The target was a NUDIX hydrolase from Candidatus Woesebacteria, possibly a single domain of the protein. Its site combined strands, a loop and a helical surface, and the binder was a 126-residue nanobody. All structures and binding effects described here were computed, not measured.

Target sequence: MDFYDLPKGKALLVSQKALIKKQSRLLVLKNTTDNPQWELPGGLLEMGEDMESGLKREVKEETGIEISVEKLVATWDYWLESFRFKDNKVLDVRVIGLAYFCSKTGGKIKLSHEHSQYKWTTKRELLNLNLALNSKIAIKAYINNKF

Starting nanobody: QVQLQESGGGLVQAGGSLRLSCAASERISDNTLLGWFRQGPGKEREFAAAILWIGDDTYYADSVKGRFTISRDNDKNTVYLQMNSLKPDDTAVYYCAARYLYNVYGTDEPEKYKYWGQGTQVTVSS

Co-folded model of the target and the binder:
Amino acid sequence: MDFYDLPKGKALLVSQKALIKKQSRLLVLKNTTDNPQWELPGGLLEMGEDMESGLKREVKEETGIEISVEKLVATWDYWLESFRFKDNKVLDVRVIGLAYFCSKTGGKIKLSHEHSQYKWTTKRELLNLNLALNSKIAIKAYINNKF
Amino acid sequence: QVQLQESGGGLVQAGGSLRLSCAASERISDNTLLGWFRQGPGKEREFAAAILWIGDDTYYADSVKGRFTISRDNDKNTVYLQMNSLKPDDTAVYYCAARYLYNVYGTDEPEKYKYWGQGTQVTVSS
């Protein structure tokens, strides 16, 4: 019986984004990087968590709010060649993205240190924002109903 | 790795039209920017047009705006360059090229593109 070999120097990651609704508006967060950009709440799924718990954790960490995770509404993928991680590892990374509609069920917005601002913005305004590329891709996938 | 194959080149009279195709060997990721560069006789390779695979973001060199249209077909993993109102100055080898886009810088810079086709000759006669 042959075993699968894992590719060296490569990673496959799952990114989850929350489309948190408030009537006709969606929550976006402005990051605190050297070139600040707007992004959707969410993050990478960790090995020890199911998908719903992972998304709820990321949203709670970033915004302080609780959510219900509802319908999957888009998927996307992207490739990062020779990406440098914080520990100085350099890997070719493929990211599979999942976007879910979510509703706020509790809490008050209190941003973590990762974000300086938030706003509730319309679907139309989303593409006019200075978006981080991964969130721009997620939003385009959502707008195009891509699965 | 992605392999790119151009087709549709040929000889055409000035004022005419031609459509180039660029087929990719495998499914194209959503952050892929595919573009066309051209190299005329005695000239350096120059940008013509590019399209981001997801969405409608297109980019054109000033020299081709209004005459060339870039488009894509997801099902065929193919990008097209529709070239209208062709001029003798459009005579060149046209190369299809691809890169993964991390940010919107350098969409027209050939050194940022990692994957290249073999090229297809377009000749525009007077």
């Amino acid at each position: 019986m042959d075993f699968y070999d894992l590719p060296k120097g490569k990673a496959l990651l799952v990114s989850q984004k929350a489309l948190i609704k408030k009537q006709s508006r969606l929550l976006v967060l402005k990051n605190t990087t050297d070139n600040p950009q707007w992004e959707l709440p969410g993050g990478l799924l960790e090995m020890g968590e199911d998908m719903e718990s992972g998304l709820k954790r990321e949203v709670k960490e970033e915004t302080g709010i609780e959510i219900s995770v509802e319908k999957l509404v888009a998927t996307w993928d992207y490739w990062l060649e020779s990406f440098r991680f914080k520990d100085n590892k350099v890997l070719d990374v493929r990211v599979i993205g999942l976007a879910y509609f979510c509703s706020k069920t509790g809490g008050k917005i209190k941003l973590s240190h990762e974000h300086s601002q938030y706003k509730w913005t319309t679907k139309r305004e989303l593409l006019n924002l200075n978006l981080a590329l991964n969130s721009k891709i997620a939003i385009k996938a959502y707008i195009n109903n891509k699965f | 790795q992605v392999q790119l194959q151009e087709s549709g080149g040929g000889l055409v009279q000035a004022g005419g039209s031609l459509r180039l195709s660029c087929a990719a060997s495998e499914r194209i990721s959503d952050n892929t920017l595919l573009g066309w560069f051209r190299q005329g006789p005695g000239k350096e390779r120059e940008f013509a047009a590019a399209i981001l695979w997801i969405g409608d973001d297109t980019y054109y060199a000033d020299s081709v705006k209004g005459r060339f249209t870039i488009s894509r077909d997801n099902d065929k993993n193919t990008v097209y360059l529709q070239m209208n109102s062709l001029k003798p100055d459009d005579t060149a080898v046209y190369y299809c090229a691809a890169r993964y886009l991390y940010n919107v810088y350098g969409t027209d810079e050939p050194e940022k593109y990692k994957y290249w086709g073999q090229g297809t000759q377009v000749t525009v006669s007077s």

Numbering ran sequentially along each chain, without an antibody scheme. Initially, the nanobody's CDR1 lay along target residues W76 to W79, CDR2 faced the helix bearing target K136, I137 and K140, and CDR3 reached target W79, L80, E81 and L133. Each mutant carried substitutions in the nanobody and was compared with the parent, the best design up to that point.

## Mutant 1

With L101->V and N103->R in CDR3, predicted affinity increased. The smaller V101 only grazed target L80 and L133, whereas leucine had packed against L133, and position 103 traded a faint contact with L133 for one with target T33. The pose also shifted: binder D30 lost its packing on target W76 and hydrogen bonds to the D77 backbone, gaining packing on I137 and K140 and a salt bridge to K140. This repositioning may have explained the gain. The mutant became the parent.

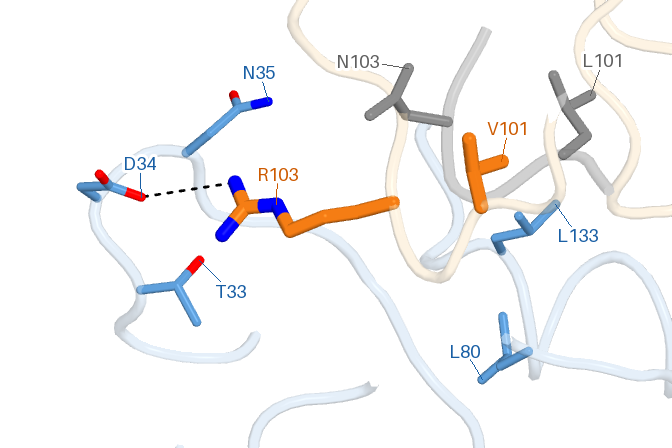
L101->V and N103->R near target T33, L80 and L133, with old side chains gray, new ones orange and target residues blue. These views use one predicted model apiece and draw its polar contacts as dashes; the text goes by what most predictions agree on, which may be fewer bonds.

## Mutant 2

I54->W in CDR2 and Y100->R in CDR3 were strongly disfavored by the calculation, which found no reliable binding pose. I54 had rested against target K136, I137 and K140, and Y100 against W79, L80 and E81. Tryptophan may have crowded the helix, or arginine may have replaced the ring poorly.

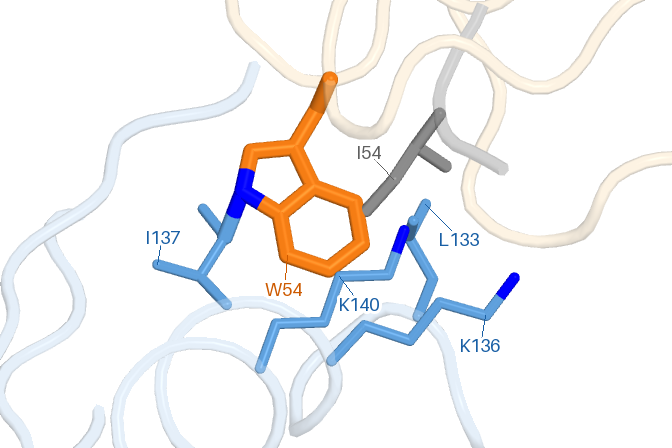
I54->W beside target L133, K136, I137 and K140.

## Mutant 3

N31->Y in CDR1 and G55->Y in CDR2 sharply decreased predicted affinity, leaving the complex poorly defined. N31 had packed on target Y78 and hydrogen-bonded to the W79 backbone, while G55 made no lasting contact. A small amide suits an exposed strand edge, and a bulky ring probably could not reproduce that fit.

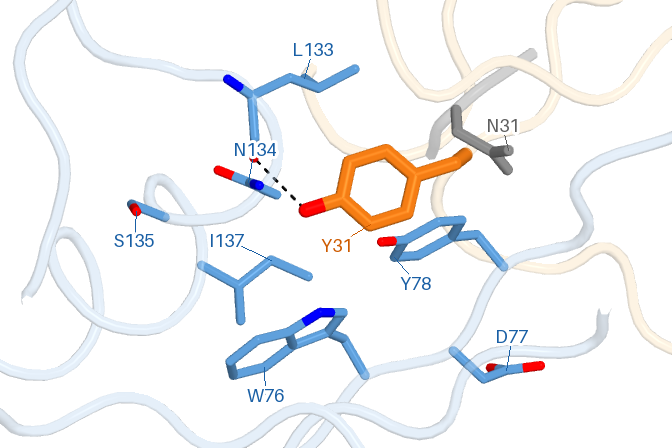
N31->Y near target W76, Y78 and I137.

## Mutant 4

The pair N31->F and Y102->I was expected to hurt binding severely, and no dependable pose emerged. Phenylalanine could not supply the side-chain hydrogen bond of N31, while isoleucine removed a ring that had lain against target L80 and F83. Either change could have been responsible.

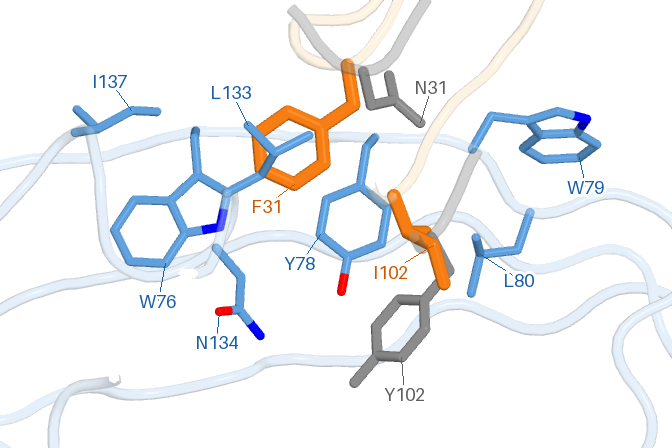
N31->F and Y102->I near target Y78, W79 and L80.

## Mutant 5

For N31->R with Y100->F, predicted affinity fell steeply and the nanobody could not be placed with confidence. Phenylalanine retained the ring that had covered target W79, L80 and E81, making the long, charged arginine the likelier cause. Tyrosine, phenylalanine and arginine at position 31 had all fared badly, although never as single substitutions.

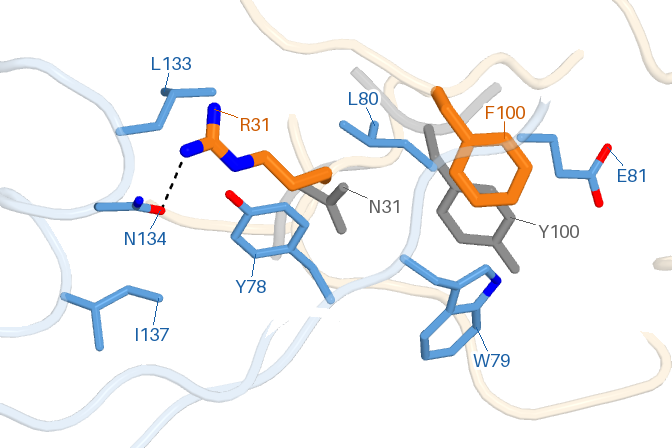
N31->R and Y100->F near target Y78, W79 and E81.

## Mutant 6

G55->E, D57->Q and Y100->H left predicted affinity essentially unchanged. In CDR2, E55 gained packing and a salt bridge with target K136, while Q57 gave up the aspartate's bridge to that same lysine. H100 lost target L80 but still packed on W79 and E81, adding a hydrogen bond to E81. Binder K114 lost its hydrogen bond to target S82. Gains and losses apparently balanced, and the parent was retained.

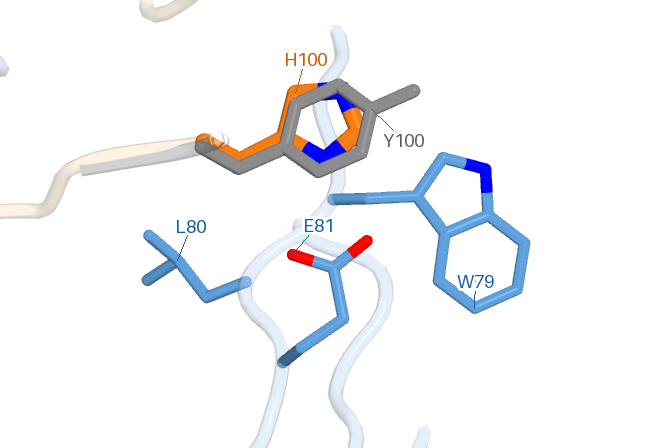
Y100->H beside target W79, L80 and E81.

## Mutant 7

The combination I54->V, G55->D and Y102->S was favored by the calculation. V54 preserved the packing on target K136, I137 and K140, and D55 added packing and a salt bridge with K136, this time with binder D57 still present. S102 kept target L80 but lost F83. Elsewhere, binder D30 let go of target K140, and binder K114 of target S82. The new charge pair plausibly outweighed these losses, though it was not tested alone. All three substitutions were carried forward.

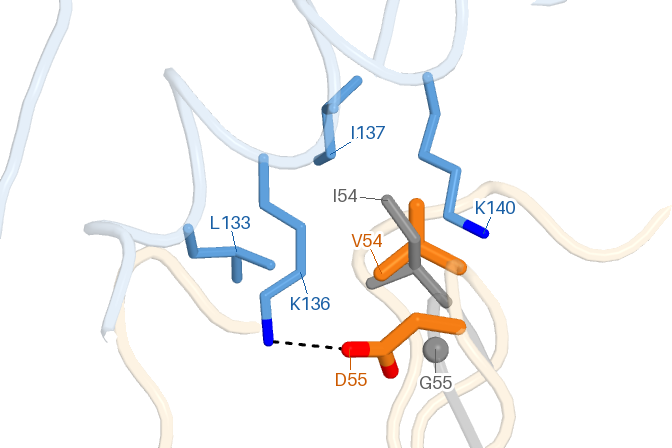
I54->V and G55->D against target K136, I137 and K140.

## Mutant 8

S102->N and Y115->H in CDR3 made little difference to predicted affinity. Asparagine packed on target L80 as serine had, and histidine reproduced the tyrosine's packing and hydrogen bond with target E81, although binder K114 lost its salt bridge there. Both positions seemed to tolerate a similar polar side chain. The parent stayed.

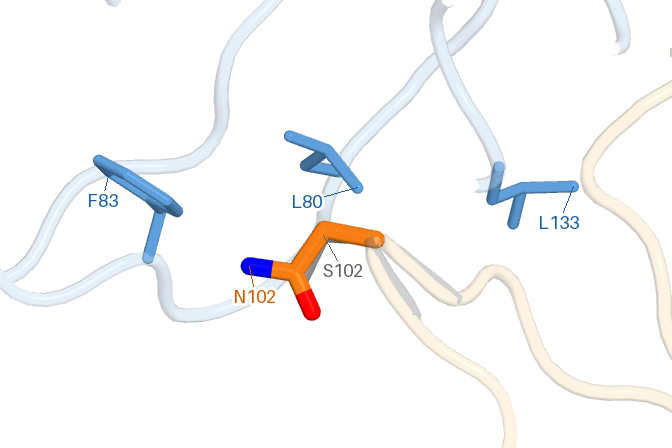
S102->N near target L80, F83 and L133.

## Mutant 9

Predicted affinity decreased with D30->L in CDR1 and L52->Y in CDR2. L30 simply kept the contact with target I137, but Y52 only brushed L133 and K136, whereas leucine had packed on L133. Binder V54 moved from target K140 toward L133, binder D57 lost target K136, and binder S102 lost target L80. A new hydrogen bond from binder R103 to the target N35 backbone did not compensate. The larger ring may have unsettled its neighbors.

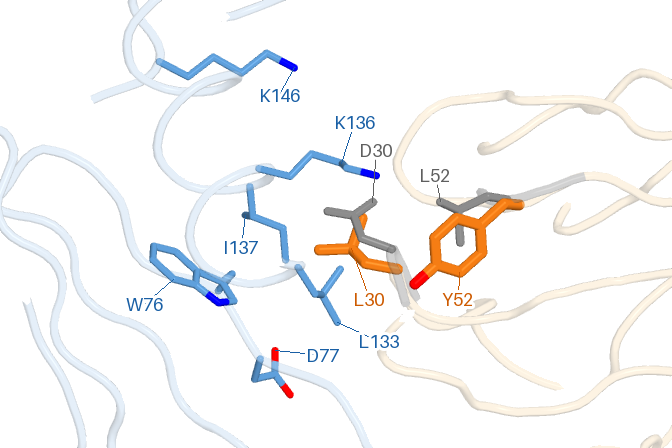
D30->L and L52->Y near target L133, K136 and I137.

## Mutant 10

V54->Q, D57->W and R103->T were heavily disfavored, with no convincing pose in the calculation. Glutamine put a polar group where valine had met target I137 and the flanking lysines, and tryptophan replaced a salt bridge to K136 with bulk. R103 had only skimmed target L133, so the CDR2 changes seemed the likelier causes.

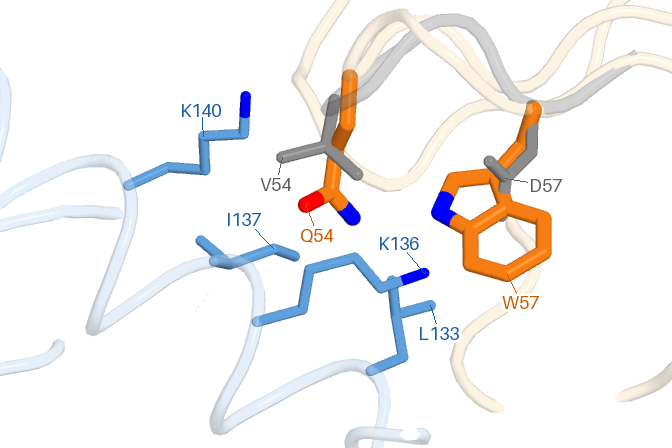
V54->Q and D57->W overlaid on the parent's pose, near target K136, I137 and K140.

## Mutant 11

D55->K, V101->R and Y115->G were expected to hurt greatly, and the model settled on no clear pose. K55 would have confronted target K136 with a like charge, R101 brought charge to a hydrophobic contact with target L133, and G115 removed the side chain that bonded to target E81. Any of these could have contributed.

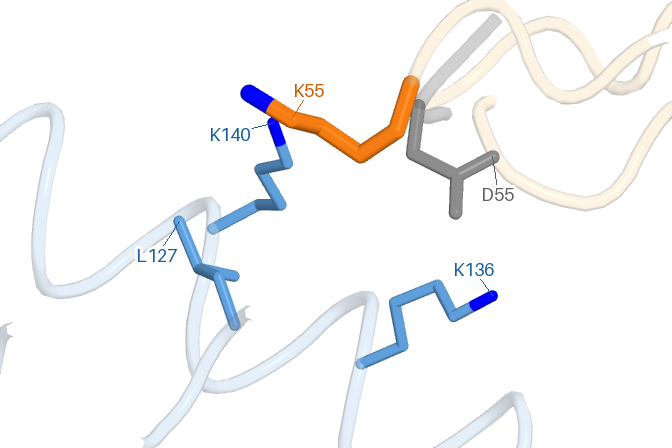
D55->K overlaid on the parent's pose, near target K136 and K140.

## Mutant 12

S29->P in CDR1 and D57->K in CDR2 increased predicted affinity. Serine had made only faint contact with target Y78, but proline packed on both Y78 and W79. Its nonpolar ring suited these aromatics and may also have stiffened the loop. K57 made no steady contact, so the bridge from position 57 to target K136 appeared dispensable with D55 present. Binder D30 regained packing and a salt bridge with target K140, and the V54 backbone also hydrogen-bonded to that lysine. This mutant became the parent.

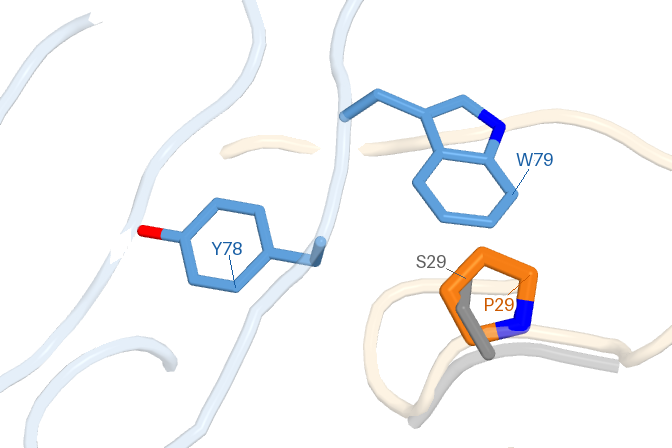
S29->P beside target Y78 and W79.

## Mutant 13

Together, D30->G, L34->M and E109->R were about neutral in the calculation. G30 lost the packing and salt bridge with target K140 and barely reached I137, while the backbone hydrogen bond of binder V54 disappeared. However, framework R72 no longer lay near the like-charged target K140, perhaps offsetting these losses. Positions 34 and 109 had no stable target contact before or after. The parent was kept.

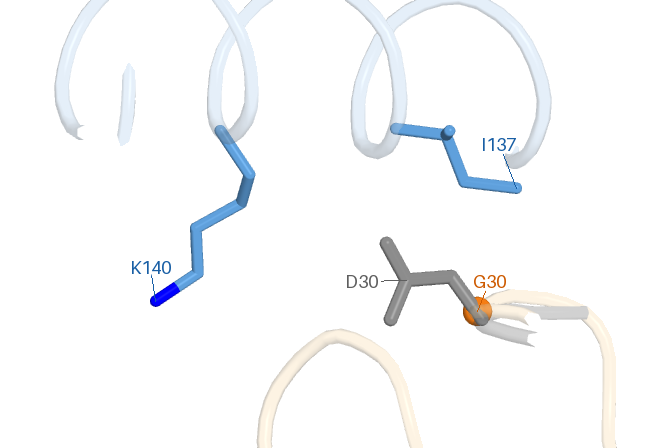
D30->G near target I137 and K140.

## Mutant 14

L34->M in CDR1, paired with the reversion V101->L, was expected to help. M34 stayed clear of the target, and L101 touched target L80 and L133 as lightly as valine had. The contacts therefore did not explain the improvement. Both substitutions were kept.

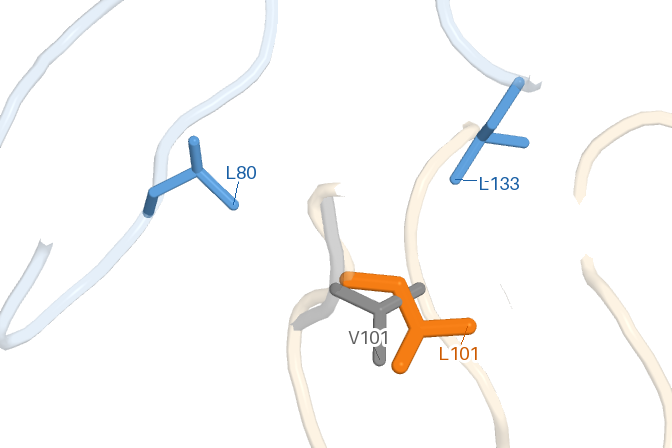
V101->L near target L80 and L133.

## Mutant 15

Y100->A and R103->P caused a large decrease in predicted affinity, without a trustworthy pose. Y100 had packed on target W79 and E81 and hydrogen-bonded to W79, a role alanine was too small to fill. R103 had scarcely contacted target L133, but proline could have distorted the CDR3 backbone.

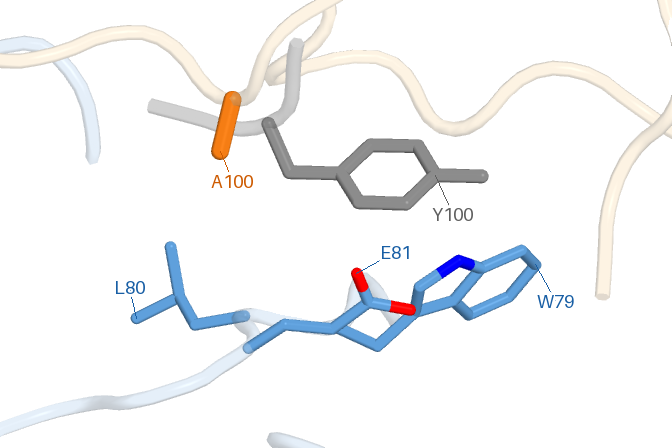
Y100->A overlaid on the parent's pose, beside target W79, L80 and E81.

## Mutant 16

The calculation strongly disfavored V54->I, L101->Y and S102->M, again yielding no secure pose. Isoleucine at 54 had packed on target K136, I137 and K140 in earlier parents, so suspicion fell on CDR3. There, enlarging two adjacent side chains may have crowded target L80 and L133.

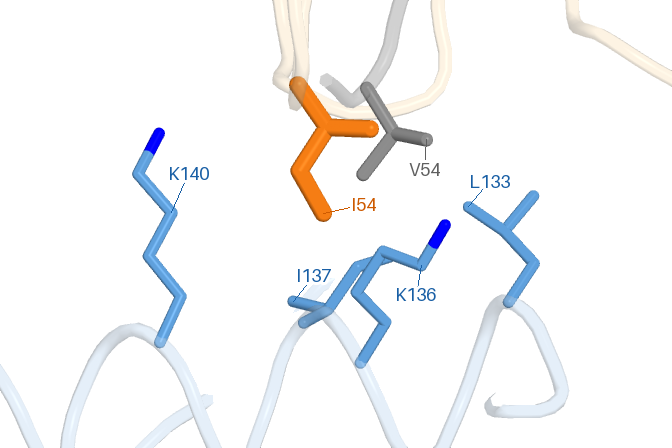
V54->I beside target K136, I137 and K140.

## The resulting design

Mutant 14 was the best design overall, with a confidently modelled interface and far higher predicted affinity than the start. It carried S29->P, L34->M, I54->V, G55->D, D57->K, Y102->S and N103->R.

Final nanobody: QVQLQESGGGLVQAGGSLRLSCAASERIPDNTLMGWFRQGPGKEREFAAAILWVDDKTYYADSVKGRFTISRDNDKNTVYLQMNSLKPDDTAVYYCAARYLSRVYGTDEPEKYKYWGQGTQVTVSS

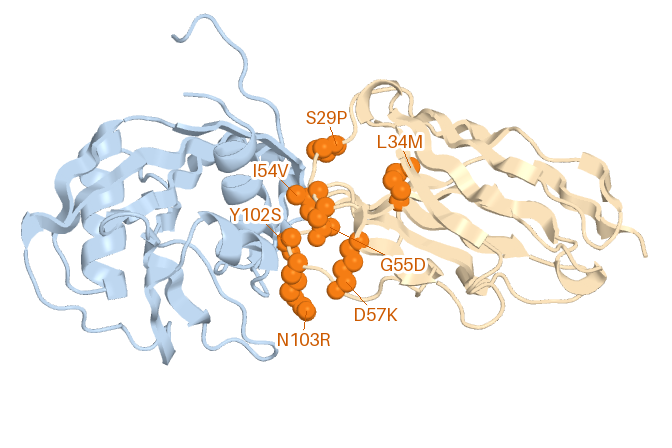
The final complex, with the target pale blue, the nanobody pale orange and side chains differing from the start as orange spheres.

## What the target preferred

Because substitutions came in groups, preferences at single positions remained inferences. Along the target strand, the predictions favored binder P29 against Y78 and W79, and a small amide, N31, at the W79 backbone, while binder R27 paired with target D77 throughout the move from first design to last. On the target helix, they favored a compact branched side chain at binder position 54 against I137, with an acid at 55 for K136. Around target W79 and E81, they favored hydrogen-bonding rings at binder positions 100 and 115, with K114 supplying a complementary charge. A small polar residue at 102 sufficed for target L80.

The predictions argued against large side chains at binder position 31, tyrosine at 52, tryptophan or glutamine at 54, positive charge at 55, arginine or tyrosine at 101, and removal of the rings at 100 and 115.